# Designing an antibody against a RelE/ParE family toxin

The target, a type II toxin-antitoxin RelE/ParE family toxin from an unclassified Sulfuricurvum: MRNIKTVVFSKKATYRLTKITDFIYIQTQSESMTLAYMSRLKEYIRDILIHFPESGRKCEEYGKEIRKLVYQGYSILYRLNEPKERVEIVNIFRENLP

The starting antibody Fv: VH: EVQLVQSGAEVKKPGASVKVSCKASGYTFTDYIIYWVRQAPGQGLEWIGEIFPLVSMTNFNEKFKSRATLTVDTSTSTAYLELSSLRSEDTAVYYCARRSTIYYWGQGTLVTVSS VL: DIQMTQSPSSLSASVGDRVTITCKASQNVNEYVAWFQQKPGKAPKGLIRSASILESGVPSRFSGSGSGTDFTLTISSLQPEDFATYYCQQSGSSTATFGQGTKVEIK

Here is the predicted structure of the unmutated complex.
């Protein structure tokens, strides 16, 4: 059984999260709702991938060893770093959003 | 509204198997991990295992790994726990719960194992 | 397996008291600890997730803190509906483990 203890977000993934934050804020006009939404999205990613790091489909079209997990229209691209016991999120996107 | 509705109470003899169902509604079933937890009379909560319905992948408490089977039917949004080789110490209330936000629990299913 | 040791196993308190319950993990679980409340004959109810995040609809008198191995649930001013058994749970790996529970009783 895989022993994953952490999930880390790359610089690109972190930038993407700020863009998603901006979009949700424009849609809700509420800072509190936006923060709650983004907290839940990040918690979901961490929870799934710590417990089921191999649940994402292998997607070599995005790079060697890249896996893709889909959640509520988001594509979460990641790879496993087993020596460091972590999952590395390389990108997060929706096809119809910047 | 999110609901998890479990099957009714069961009475079993030692050595038998039991299969408890947990029907989910109010959310996208395949998005969230389902927990199974039990509680023997007067005792604390004991985690049995979990299943991710999207891919039917499972993790188990080592204590139950050889006797517990977790499955899902995504067409009916239903999770199942099957526990085999029952003993009297398996008498408990069995709960399912949605993991990613742990505020949604089934109502519990009493399984009584007696000769 | 990661063990969660909860203390005390029971306590008596009066309405208005400040109540503190602790959990210690046998290994680092980062912030991945949840707290649950359970009343007799009822399913557990989530209170706190990720060590310190209040679940929706949970009164602000409940708070959680900690990371790594040491975690605390605090009830700042105990109310009559708070007499229950409380459980911590770690999920910092592919398994989950509950503490043995803390029964909070009326004095």
């Amino acid at each position: 059984m895989r022993n994953i203890k952490t999930v880390v977000f790359s610089k690109k993934a972190t930038y993407r999260l700020t863009k998603i934050t901006d979009f949700i804020y424009i849609q809700t006009q509420s800072e509190s709702m936006t923060l709650a939404y983004m907290s839940r999205l990040k918690e979901y990613i961490r929870d799934i991938l710590i417990h089921f790091p191999e649940s994402g489909r292998k997607c070599e079209e995005y790079g060697k060893e890249i896996r893709k997990l889909v959640y509520q229209g988001y594509s979460i691209l990641y790879r496993l770093n087993e020596p460091k016991e972590r999952v590395e999120i390389v990108n997060i996107f929706r096809e119809n959003l910047p | 509204e999110v609901q998890l509705v479990q099957s009714g109470a069961e009475v079993k003899k030692p050595g038998a198997s039991v299969k408890v169902s947990c029907k989910a509604s109010g959310y996208t079933f395949t998005d969230y991990i389902i927990y199974w937890v039990r509680q023997a009379p007067g005792q604390g909560l004991e985690w049995i295992g979990e299943i991710f319905p999207l891919v039917s992948m499972t993790n188990f408490n080592e204590k139950f790994k050889s006797r517990a089977t977790l499955t899902v039917d995504t067409s009916t949004s239903t999770a199942y726990l099957e526990l085999s080789s029952l003993r009297s110490e398996d008498t408990a209330v069995y709960y399912c719960a949605r993991r990613s936000t742990i505020y949604y629990w089934g109502q519990g299913t009493l399984v009584t194992v007696s000769s | 397996d990661i063990q969660m040791t909860q203390s005390p196993s029971s306590l008596s308190a009066s309405v208005g008291d400040r109540v503190t319950i602790t959990c210690k993990a046998s290994q680092n679980v980062n912030e991945y600890v949840a707290w649950f409340q359970q009343k007799p004959g009822k399913a557990p109810k989530g209170l706190i997730r990720s060590a310190s995040i209040l679940e929706s609809g949970v009164p602000s008198r409940f708070s959680g803190s900690g990371s790594g191995t040491d975690f605390t649930l605090t009830i700042s001013s105990l109310q009559p509906e708070d007499f229950a058994t409380y459980y911590c749970q770690q999920s910092g790996s592919s398994t989950a483990t509950f503490g043995q529970g803390t029964k909070v009783e009326i004095k």

The site centers on a helical stretch of the target bearing E43, Y44, D47, I48 and H51. It extends to loop residues K5, F52 and S55 and to a strand carrying L69 through Y71. Antibody residues are marked VH or VL, and each chain is numbered sequentially.

All structures and outcomes here are computed rather than measured, so real binding may differ.

## 1. VH L54K

Does VH L54K make the antibody less sticky toward the target?

Prediction: Yes, far less sticky. VH L54, in CDR-H2, only grazes target L69, and the mutant cannot be placed reliably on the target. So slight a contact does not explain the drop. The starting design remains the running best.

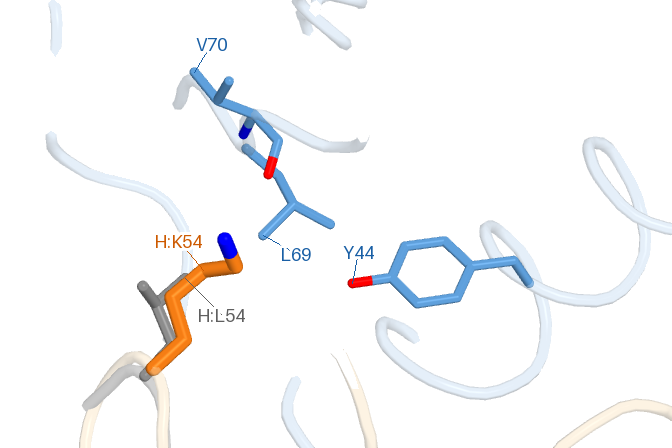
VH L54K laid onto the earlier pose, with the old side chain gray, the new one orange, and target Y44, L69 and V70 blue. Here and below, any dashes link polar atoms that lie close in one sampled model; the text counts only contacts that most of the models share.

## 2. VH N59L

Does VH N59L undermine what the running best does well?

Prediction: Yes, severely. VH N59, in CDR-H2, hydrogen-bonds to the backbone of target H51 and rests against target F52. Leucine's side chain cannot form that bond, which may be why no dependable binding arrangement emerges. The mutation is dropped.

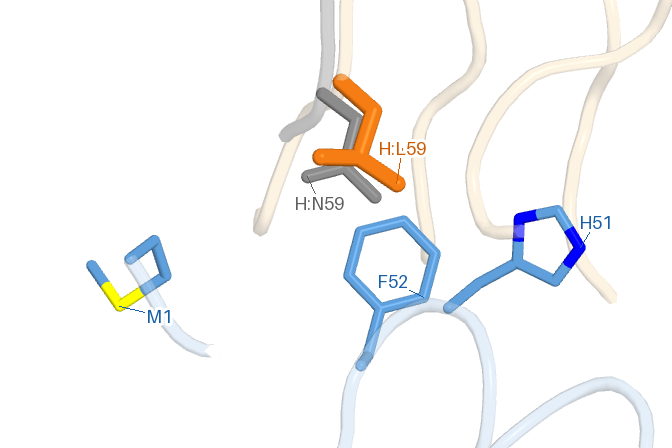
VH N59L with target M1, H51 and F52.

## 3. VH Y103V

What happens to binding in the VH Y103V mutant?

Prediction: It likely stays put. Neither tyrosine nor valine keeps a steady hold on the target from this CDR-H3 position, so the ring appears dispensable. The running best is unchanged.

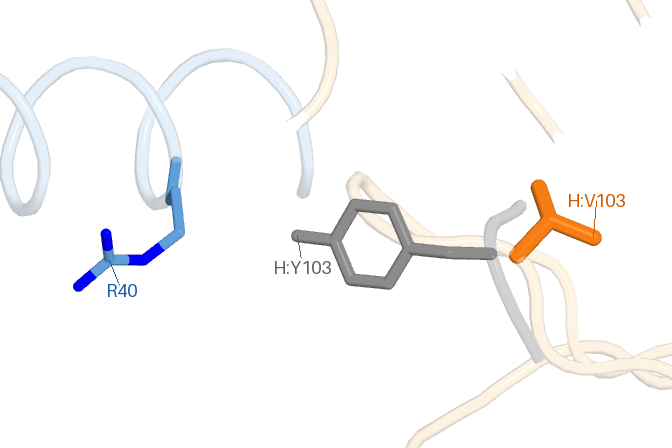
VH Y103V with target R40.

## 4. VH I51L

With VH I51L, does the antibody become less sticky?

Prediction: No, it is about equally sticky. Both of these similar hydrophobic side chains just brush target F52 from CDR-H2. Elsewhere, VL Q27 loses its hydrogen bond to target K5 at no evident cost. The mutation is not kept.

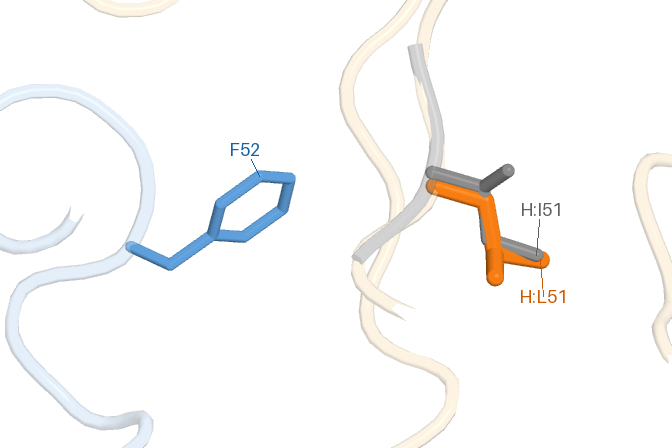
VH I51L with target F52.

## 5. VH F52K, VH S100K, VL S50G and VL T95V

Do VH F52K, VH S100K, VL S50G and VL T95V together undermine the running best?

Prediction: Yes, badly. VH F52 lies against target I48, F52, S55 and L69, a largely hydrophobic patch suited to an aromatic ring. The other contacts are faint: VH S100 with target Y44 and D47, VL S50 with target E43, and VL T95 with target H51.

The mutant has no trustworthy pose and is discarded. Putting a charge in the hydrophobic patch is a plausible cause, but the four effects cannot be separated.

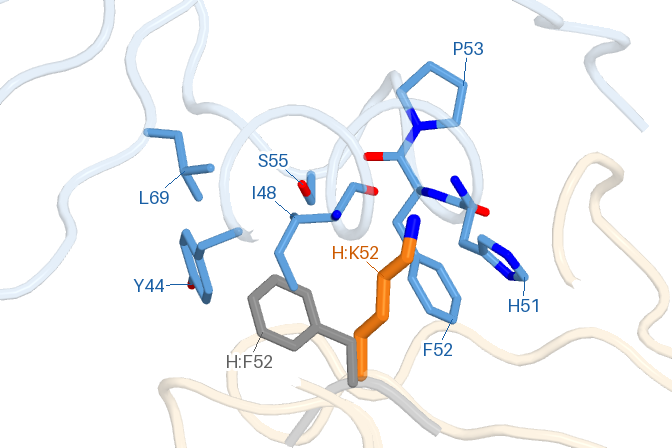
VH F52K laid onto the earlier pose, with target residues including I48, F52, S55 and L69.

## 6. VH I33L, VH S100G, VH Y103G and VL Q27G

What happens to binding with VH I33L, VH S100G, VH Y103G and VL Q27G?

Prediction: It likely falls sharply. Beforehand, VH I33 nestles against target I48 and F52, and VL Q27 hydrogen-bonds to target K5, while VH S100 and VH Y103 make little or no contact. Afterward, the antibody's placement is uncertain. Leucine may fit less well, or two glycines may loosen CDR-H3, but no single mutation can be blamed. None is kept.

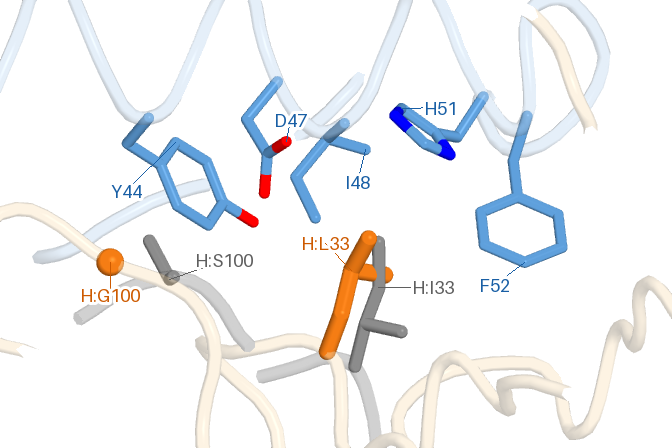
VH I33L and VH S100G with target Y44, D47, I48, H51 and F52.

## 7. VH T101P

Does VH T101P leave the antibody less sticky?

Prediction: No, it becomes stickier. Threonine at this CDR-H3 position has no lasting target contact, whereas proline presses against target R40. Its ring offers a nonpolar surface and restricts the backbone, which may hold the loop in a useful shape. This mutant becomes the running best.

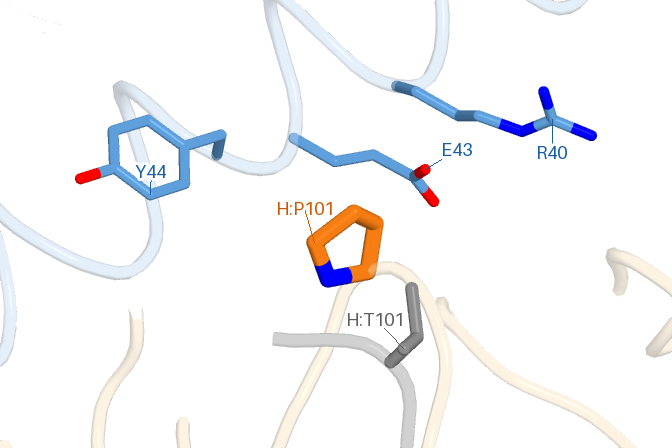
VH T101P with target R40, E43 and Y44.

## 8. VL N30L

Does VL N30L undermine the running best's hold on the target?

Prediction: Yes, it weakens it. VL N30, in CDR-L1, hydrogen-bonds to the backbone of target K5, while leucine merely skims target K5 and T6. Giving up a polar bond for so little packing probably accounts for the loss. Asparagine stays.

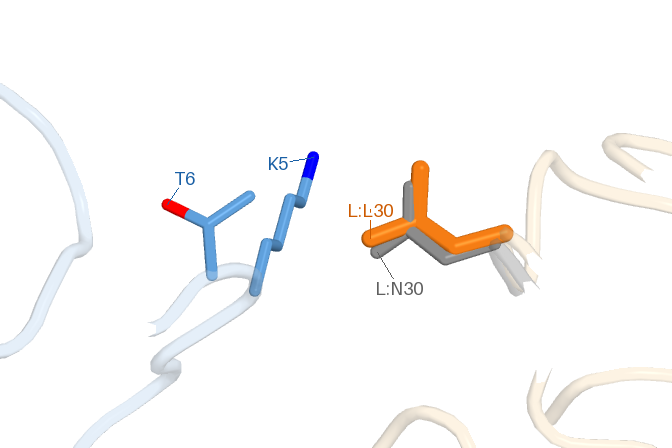
VL N30L with target K5 and T6.

## 9. VH M57K, VL G92A, VL S93T and VL A96I

What happens to binding with VH M57K, VL G92A, VL S93T and VL A96I?

Prediction: It likely goes up. In CDR-L3, the larger VL I96 reaches target H51, where alanine has no steady contact. VL T93 preserves the backbone hydrogen bond to that histidine, and VL A92, like glycine, only brushes target I4 and I50. In CDR-H2, VH K57 keeps methionine's contact with target F52 but gives up target E54 and S55.

Elsewhere, VH P101 gains contact with target Y44, and VL N30 loses its bond to target K5. Fuller packing along the helix may outweigh the losses, though no mutation can be credited alone. All four carry forward.

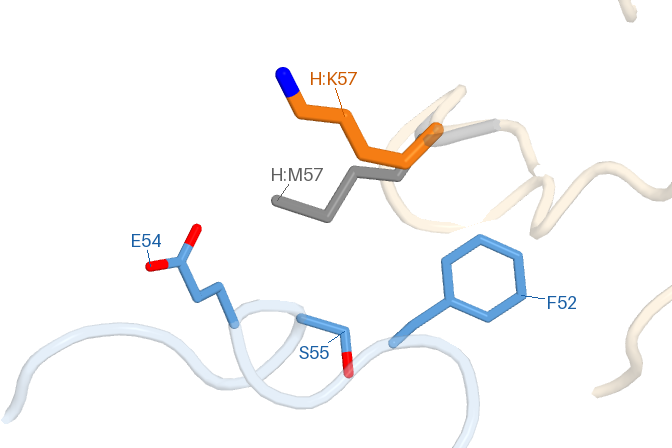
VH M57K with target F52, E54 and S55.

## 10. VH L54K

On the present running best, does VH L54K make the antibody less sticky?

Prediction: No, it becomes stickier. Leucine scarcely reaches target L69, but the longer lysine donates a hydrogen bond to the backbone of target V70, plausibly anchoring CDR-H2 to the strand. The mutation is kept.

The same mutation fares very poorly in mutant 1, so its effect depends on the rest of the antibody. Perhaps the intervening mutations steady the interface enough for this bond to form.

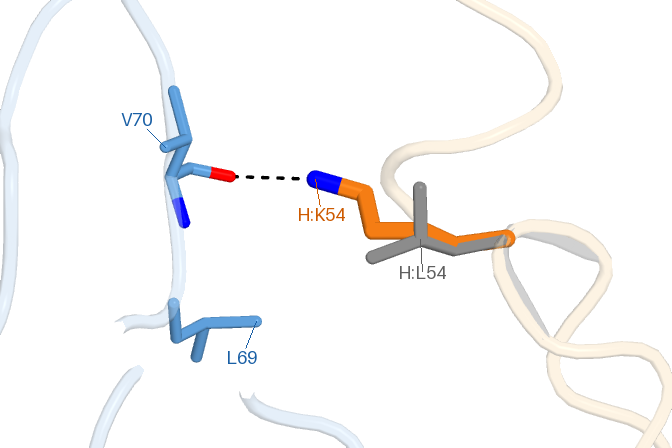
VH L54K with target L69 and V70.

## 11. VH D31F

Does VH D31F undermine what the running best does well?

Prediction: Yes, it sets it back. Both residues at this CDR-H1 position hydrogen-bond through their backbone to target Y44 and lean on target Y71. Phenylalanine adds contact with target Q72, so the contacts do not explain the decline. Aspartate stays.

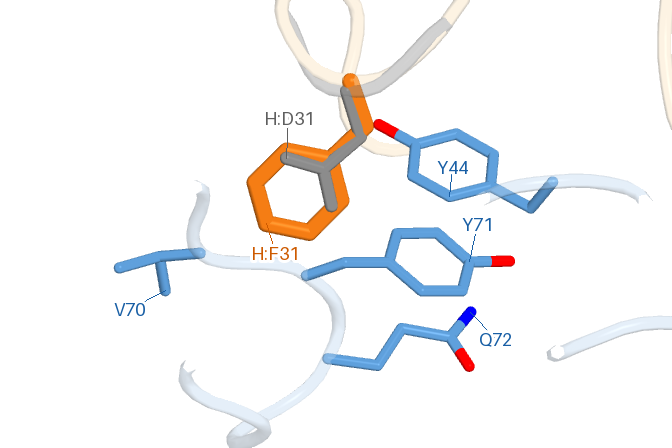
VH D31F with target Y44, V70, Y71 and Q72.

## 12. VL Y32P

What happens to binding in the VL Y32P mutant?

Prediction: It likely holds steady. The CDR-L1 tyrosine lies against target R46 and I50, while proline makes no consistent contact. That packing therefore seems to contribute little overall. The running best is unchanged.

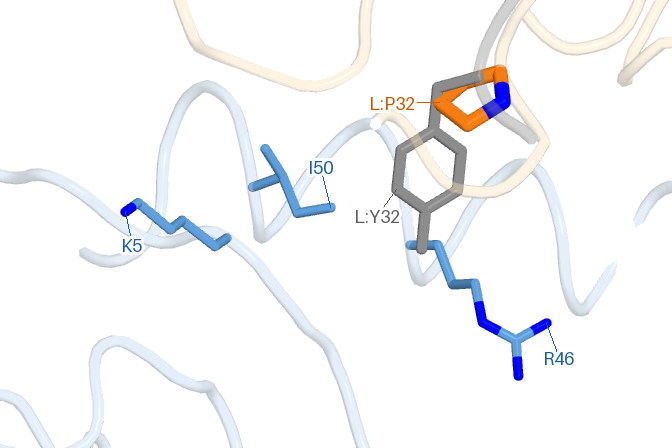
VL Y32P with target K5, R46 and I50.

## 13. VL T93R

Is the antibody less sticky with VL T93R?

Prediction: No, it is about as sticky. The hydrogen bond to target H51 comes from this residue's backbone and survives the swap. Arginine also touches target K5, bringing two positive charges close, so packing and repulsion may cancel. Threonine stays.

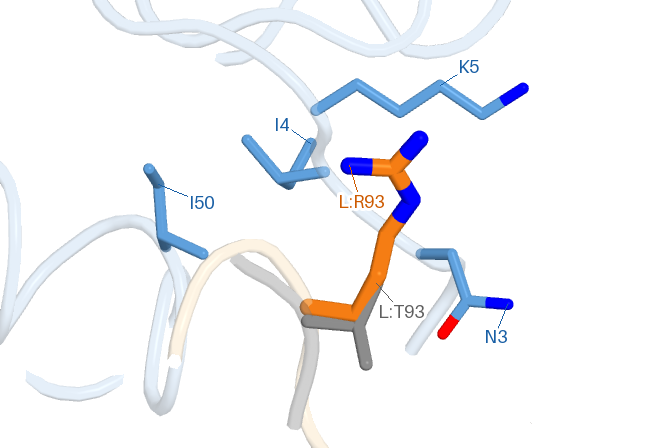
VL T93R with target N3, I4, K5 and I50.

## 14. VH S100D

Does VH S100D undermine the running best?

Prediction: Yes, it loosens its hold. In the running best, VH S100 sits against target D47 and hydrogen-bonds to it. Aspartate bonds instead to the backbone of target Y44 and brings a negative charge near target E43 and D47. Neighboring VH P101 also loses contact with target E43 and Y44. Repulsion from this acidic patch probably disturbs CDR-H3, and the mutation is dropped.

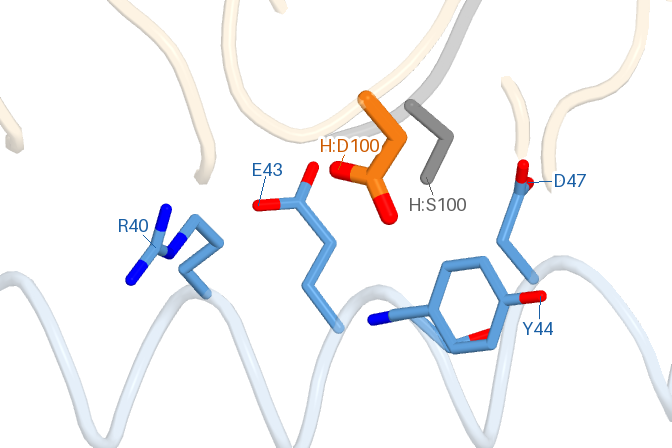
VH S100D with target R40, E43, Y44 and D47.

## 15. VH D31L, VH I51M, VH F52S and VH R99Y

What happens to binding with VH D31L, VH I51M, VH F52S and VH R99Y?

Prediction: It likely drops a long way. The small VH S52 keeps contact with target F52 but loses target I48, S55 and L69. VH Y99 rests on target D47 and H51 without arginine's salt bridge to the first or hydrogen bond to the second. VH L31 retains the backbone bond to target Y44 but leaves target Y71, and VH M51, like isoleucine, only grazes target F52.

Elsewhere, VH K54 lets go of target V70, VH V55 of target S55, and VH P101 of target Y44. Losing the aromatic packing and the salt bridge may matter most, though neither is tested alone. None of the four is kept.

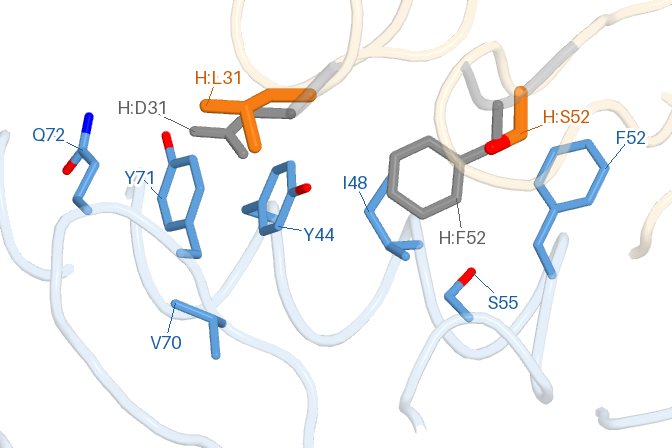
VH D31L and VH F52S with target residues including Y44, I48, F52, S55 and Y71.

## What this target wants from a binder

The overall best is mutant 10: VH: EVQLVQSGAEVKKPGASVKVSCKASGYTFTDYIIYWVRQAPGQGLEWIGEIFPKVSKTNFNEKFKSRATLTVDTSTSTAYLELSSLRSEDTAVYYCARRSPIYYWGQGTLVTVSS VL: DIQMTQSPSSLSASVGDRVTITCKASQNVNEYVAWFQQKPGKAPKGLIRSASILESGVPSRFSGSGSGTDFTLTISSLQPEDFATYYCQQSATSTITFGQGTKVEIK

It carries VH L54K, M57K and T101P with VL G92A, S93T and A96I. It is predicted to bind far better than the start, with a confidently modelled interface.

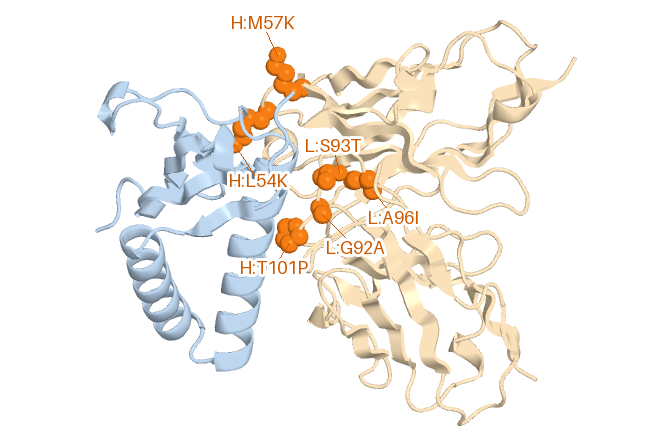
The final complex, with the target pale blue, the antibody pale orange, and side chains that differ from the start as orange spheres.

The predictions favor hydrogen-bonding partners around target H51: VH E50, N59 and R99, plus the backbones of VL S91 and T93. Hydrophobic VL I96 sits alongside them, while VH I33 and aromatic VH F52 cover target I48 and F52. VH D31 and Y32 engage target Y44 and Y71.

Along the helix, they favor positive VH R99 and small, neutral VH S100 facing target D47, followed by proline at VH 101. Lysine at VH 54 reaches the strand backbone, but helps only in the already improved antibody.

They disfavor leucine in place of the hydrogen-bonding asparagines VH N59 and VL N30, phenylalanine at VH 31, and negative charge at VH 100. Both combinations that remove VH F52 also fare very poorly. VH 51, VH 103, VL 32 and VL 93 tolerate the single mutations tried, without a predicted gain.